The target is a DUF5666 domain-containing protein from Cyanobacteriota, possibly just one domain of it. The binder is a nanobody, and its site consists mainly of beta strands and nearby loops. All structures and binding effects here are inferred by computation, and none is measured.

Target sequence: MRLNPTRFLFLGVVILASIPAFAQNQGNSFSGRVQRVWEDGFRLNTSGRSITVDTYDICGDNTTRHISAGDQVTVIGEFDGGEFDASSVTKANGTNVCQ

Starting nanobody: QVQLQESGGGLVQAGGSLRLSCAASGSVTSKNVMGWYRQAPGKQREFVAISNAQNAYYAGSVKGRFTISRDNAKNTVYLQMNSLEPEDTAVYYCNVLTASGDYWGQGTQVTVSA

The site includes target strand residues around Ser29, Thr74 and Thr90, and loops around Asn25 and Ala92. Numbering is sequential along each chain and follows no antibody scheme. Each trial mutates the parent, meaning the best design so far, and mutations carry forward only where stated.

## Trial 1: I50L, G101P, D102Y

Per the model, I50L, G101P and D102Y together probably lower affinity. In the parent, CDR2's Ile50 rests against target Ile76, while Gly101 and Asp102 in CDR3 graze target Gln72 and Ser31. The variant has no reliable pose, so its contacts are unknown. Reshaped packing, a stiffer loop or added bulk could each be responsible.

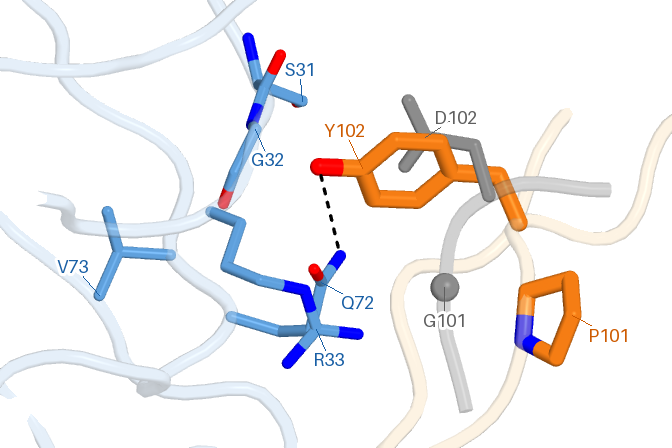
D102Y and G101P near target Ser31 and Gln72, with old side chains gray, new ones orange and target residues blue. Here and below, any dashes link polar atoms that lie close in one sampled model; the text counts only contacts that most of the models share.

## Trial 2: L97R, D102W

With L97R and D102W, the binder is predicted to grip the target less well. CDR3's Leu97 normally nestles against target Gln72, Val73 and Ala92. The variant cannot be placed confidently. Arginine may be too costly to shield from water there, though the large tryptophan is also a suspect.

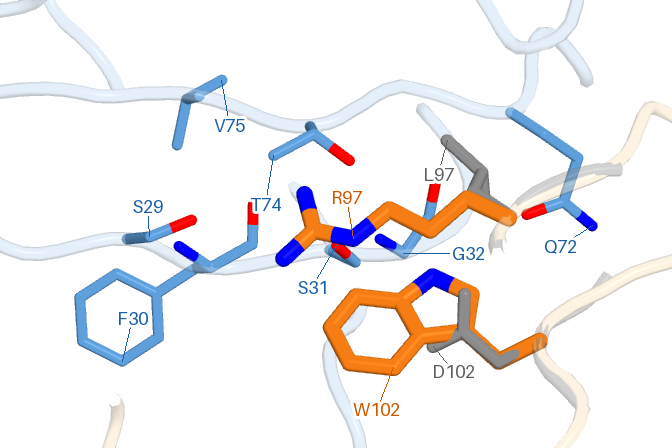
L97R and D102W overlaid on the parent's pose, near target Ser31, Gln72 and Thr74.

## Trial 3: T98P

In the calculations, T98P appears to compromise binding. CDR3's Thr98 only brushes target Gln72 and Ala92, yet the variant has no dependable pose. Proline removes a backbone NH and restricts the chain, so it may distort the loop that presents neighboring Leu97.

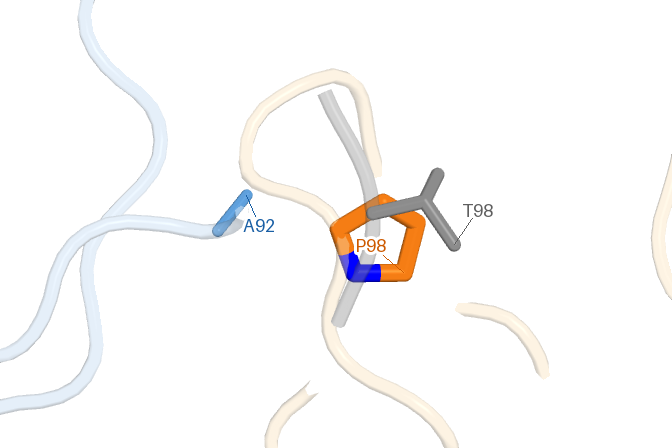
T98P overlaid on the parent's pose, near target Ala92.

## Trial 4: K31R, Y58I

When K31R and Y58I enter the parent, predicted binding holds steady. In CDR1, Lys31's backbone hydrogen bond with target Gly94 gives way to a bond from Arg31 to the backbone of target Asn93. In CDR2, Ile58 forms backbone-to-backbone bonds with target Asn25 and Gly27, where Tyr58 made little contact. New hydrogen bonds need not bring a net gain, since they often replace bonds to water.

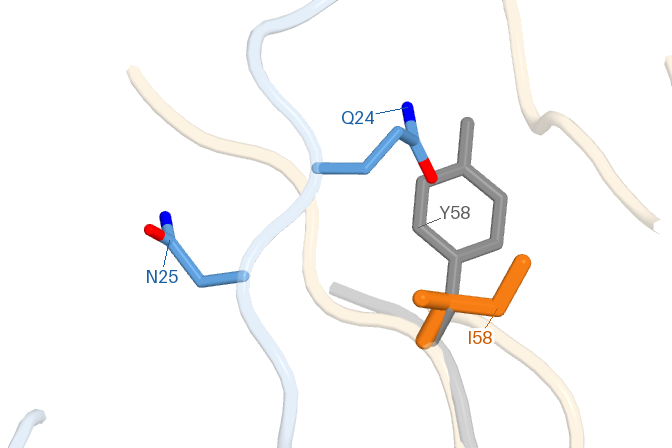
Y58I beside target Gln24 and Asn25.

## Trial 5: A56E

If the binder undergoes A56E, its complex is expected to form more readily. CDR2's Ala56 skims target Gln24 and Asn25, whereas Glu56 hydrogen bonds to Asn25 through its own backbone. No salt bridge appears, so the side chain may help indirectly by settling the loop. A56E is carried forward.

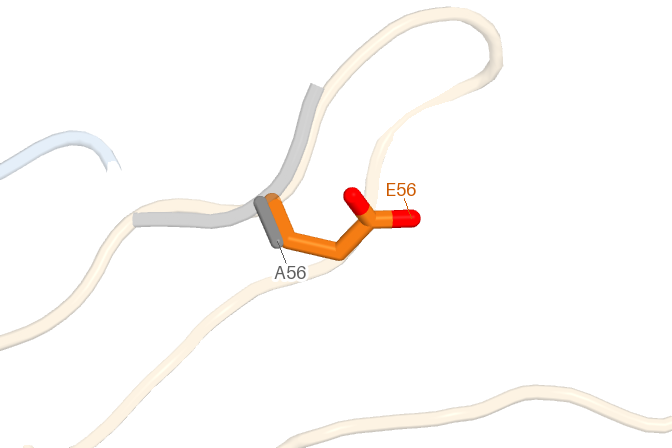
A56E, with no target residue close enough to be drawn.

## Trial 6: Y57R, L97W, D102E

Carrying Y57R, L97W and D102E, the binder is predicted to bind far less readily. In the parent, CDR2's Tyr57 lies against target Asn25 and Ile76, and Leu97 against target Gln72, Val73, Thr74 and Ala92. Asp102 is peripheral. No credible pose emerges, plausibly because two packing residues change at once, one gaining charge and the other bulk.

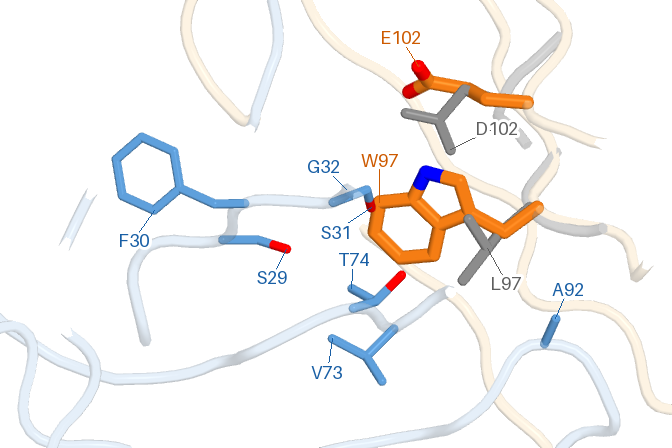
L97W and D102E overlaid on the parent's pose, near target Ser31, Thr74 and Ala92.

## Trial 7: G101L

The model suggests that G101L lowers affinity. Gly101 hardly meets target Gln72, and the variant's placement is uncertain. Since the earlier proline variant also suffers, CDR3 may need glycine's small size or its access to unusual backbone angles.

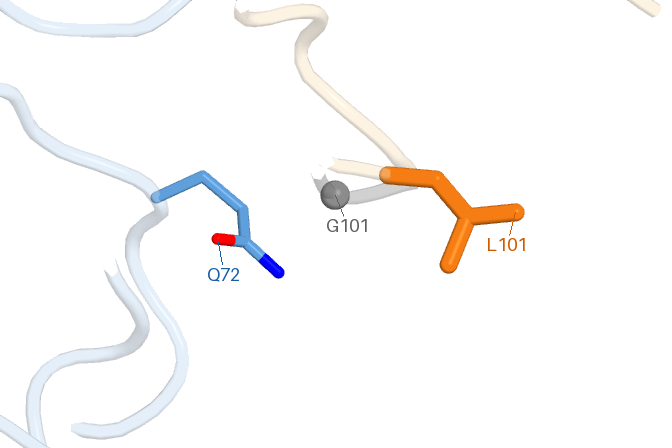
G101L overlaid on the parent's pose, near target Gln72.

## Trial 8: A59N, T98Y

With A59N and T98Y, the modelled grip is about the same. Asn59 in CDR2 stays marginal, near target Gln26, and Tyr98 brushes target Gln72 and Ala92 as threonine does. Elsewhere, binder Tyr37 gains a hydrogen bond to target Ser29, while Glu56 and Tyr57 lose their contacts with target Asn25, and Tyr58 its packing with target Gln24. These changes may offset each other. Position 98 seems to have room for bulk, which supports a backbone explanation for T98P.

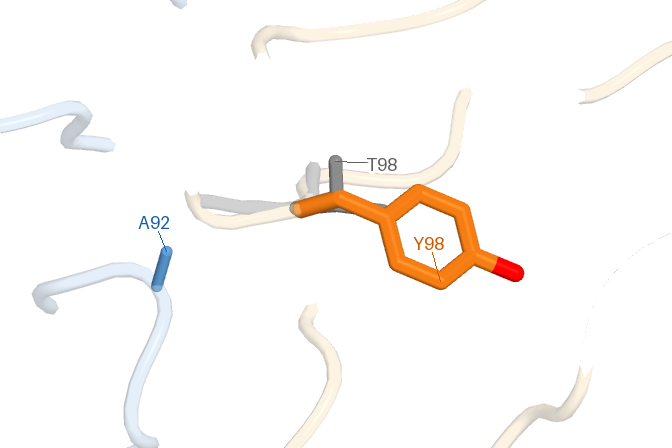
T98Y beside target Ala92.

## Trial 9: Y57P, A59G, T98S

Together, Y57P, A59G and T98S appear to weaken computed binding. The variant gives no trustworthy pose. Ala59 and Thr98 have only glancing contacts in the parent, so losing Tyr57's ring from target Asn25 and Ile76 is the likeliest cause. Proline and glycine could also reshape CDR2.

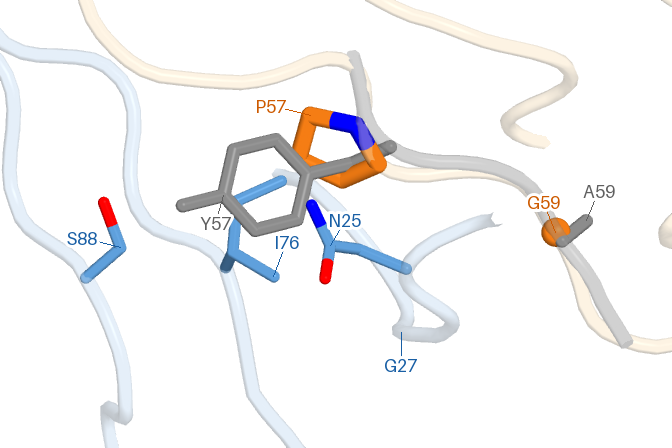
Y57P and A59G overlaid on the parent's pose, near target Asn25, Gly27 and Ile76.

## Trial 10: V33A, E56R

When V33A and E56R are introduced, predicted binding declines sharply. CDR1's Val33 sits against target Thr74 and Thr90, and alanine offers less nonpolar surface to cover them. E56R reverses the charge of the residue whose backbone bonds to target Asn25. With no reliable pose and both mutations present, their effects cannot be separated.

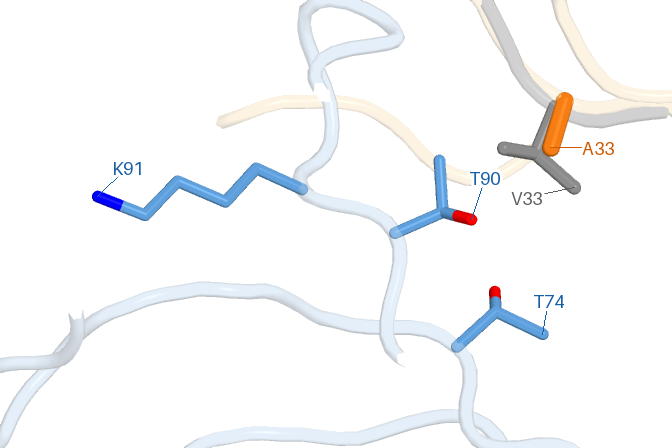
V33A overlaid on the parent's pose, near target Thr74 and Thr90.

## Trial 11: K31S, A99P, D102N

If the binder takes on K31S, A99P and D102N, the complex is expected to form about as readily. Lys31 touches the target only lightly in this parent, while Ser31 hydrogen bonds to the backbone of target Asn93. CDR3's Pro99 turns a faint contact with target Ala92 into packing, and Asn102 stays peripheral. Binder Gln54 loses a hydrogen bond to target Asn96, perhaps cancelling the gains. Proline thus seems tolerated at 99, just one residue from where it hurts.

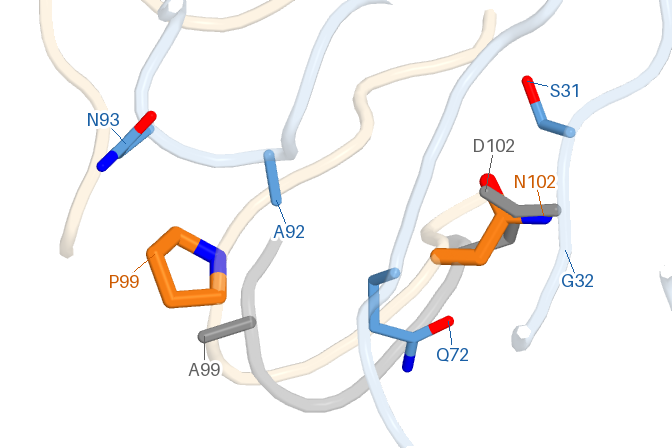
A99P and D102N near target Ser31, Gln72 and Ala92.

## Trial 12: N32F, I50T

Bearing N32F and I50T, the binder is predicted to bind much less readily, and it has no convincing pose. CDR1's Asn32 hydrogen bonds to the backbone of target Ala92, which a phenylalanine side chain cannot do. Threonine offers target Ile76 a smaller, more polar partner than Ile50. Either loss could explain the drop.

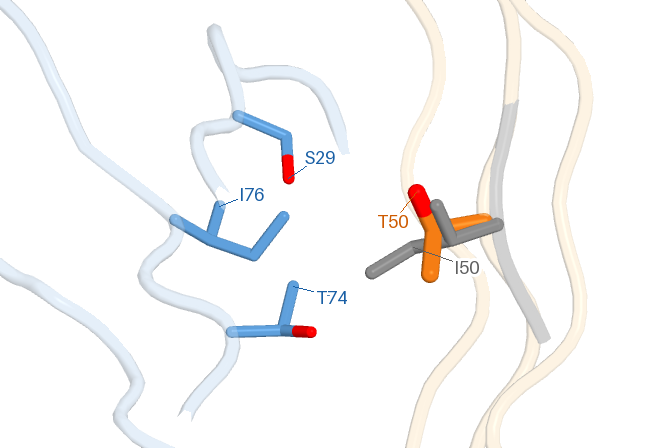
I50T overlaid on the parent's pose, near target Ser29, Thr74 and Ile76.

## Trial 13: N95D

Per the model, N95D probably lowers affinity a great deal. Asn95, at the base of CDR3, scarcely touches target Ser31, and the variant cannot be placed with confidence, so contacts do not explain the result. Aspartate keeps nearly the same shape but loses a hydrogen-bond donor and adds a negative charge, which may be costly in a sheltered position.

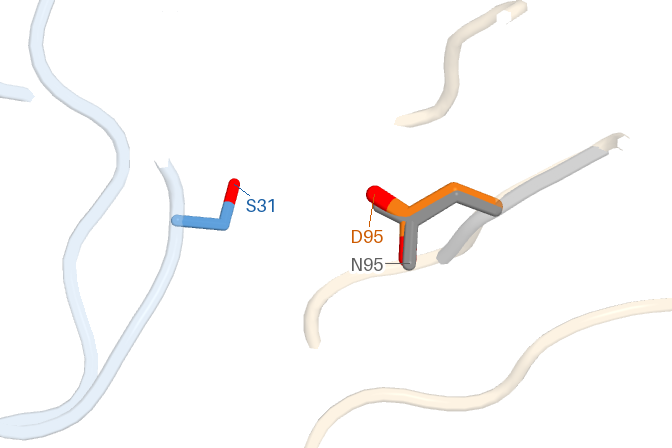
N95D overlaid on the parent's pose, near target Ser31.

## Trial 14: Y57R

With Y57R alone, the predicted grip is far worse, and no dependable pose remains. Tyrosine's flat ring suits both the amide of target Asn25 and the hydrocarbon of target Ile76, and flexible, charged arginine is presumably a poor substitute. This mutation could account for trial 6 by itself, leaving the effects of L97W and D102E unresolved.

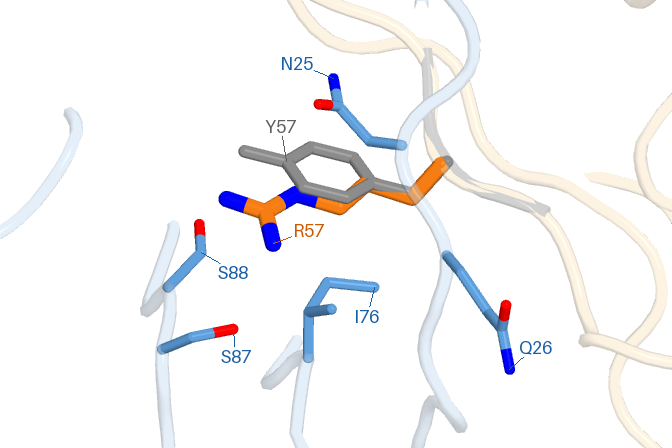
Y57R overlaid on the parent's pose, near target Asn25 and Ile76.

## Trial 15: K31L, V33P

In the calculations, K31L with V33P appears to boost binding greatly. Leu31 packs against target Asn93, which lysine only grazes. Pro33 rests on target Ala92, where Val33 lay against target Thr74 and Thr90, and binder Ile50 now reaches Thr74. Proline may hold CDR1 in a useful shape while leucine adds nonpolar contact, but neither is tested alone. Both are carried forward.

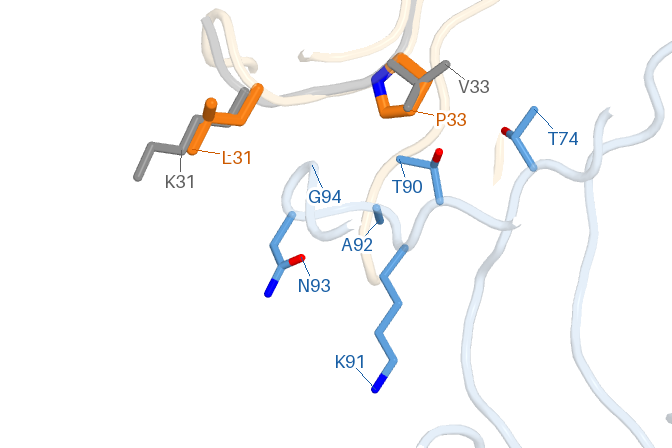
V33P and K31L near target Thr90, Ala92 and Asn93.

## Trial 16: N95H, A99D, D102S

When N95H, A99D and D102S are added to the parent, predicted binding improves. All three contacts are faint: His95 stays near target Ser31, Ser102 comes near it too, and Asp99 adds target Asn93 to its light contacts with Gln72 and Ala92. The clearest change is that binder Leu97 now also packs against target Ser31, suggesting that CDR3 seats better. Unlike aspartate, histidine at 95 can donate a hydrogen bond and brings no negative charge, though its own contribution is unknown. All three are kept.

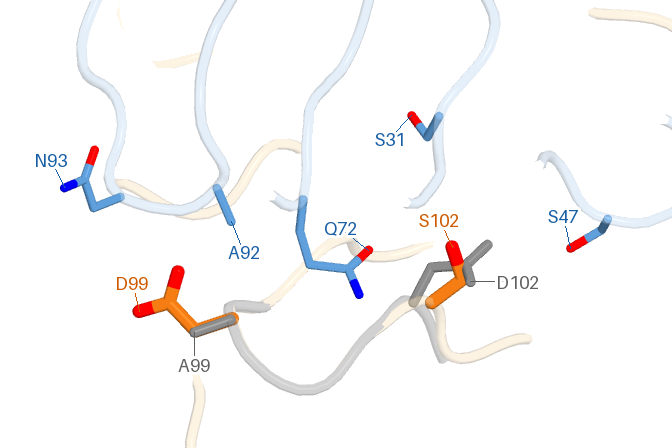
A99D and D102S near target Ser31, Gln72 and Asn93.

## The resulting design

The best design combines K31L, V33P, A56E, N95H, A99D and D102S. It is predicted to bind far better than the starting nanobody, and its interface is modelled with confidence.

Final sequence: QVQLQESGGGLVQAGGSLRLSCAASGSVTSLNPMGWYRQAPGKQREFVAISNAQNEYYAGSVKGRFTISRDNAKNTVYLQMNSLEPEDTAVYYCHVLTDSGSYWGQGTQVTVSA

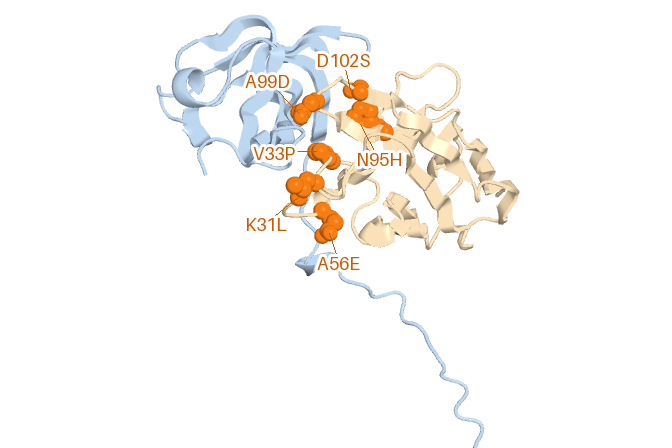
The final complex, with the target pale blue, the binder pale orange and side chains that differ from the start as orange spheres.

## What this target wants

The predictions favor uncharged packing residues over the target's strands. Binder Leu97 covers target Ser31, Gln72 through Thr74, and Ala92. Ile50 meets target Thr74, and framework Phe47 lies on target Gly27 through Ser29. An aromatic ring at 57, against target Asn25 and Ile76, has direct support from a single mutation. The case for Leu97 and Ile50 rests on contacts and combined mutations.

At the target's Ala92 loop, the model favors Leu31 paired with Pro33, and polar side chains at binder 32 and 54 that bond to the backbones of target Ala92 and Gly94. The target's Gln24 to Gly27 stretch is held largely through binder backbone, at Glu56, Tyr58, Gly64 and Phe66, with glutamate preferred over alanine at 56.

In CDR3, the predictions favor keeping Gly101 and taking His95, Asp99 and Ser102 as a set. The clearest things to avoid are arginine at 57, aspartate at 95, proline at 98 and leucine at 101. The last three replace residues that hardly touch the target, so a faint contact does not mean a position is free to change.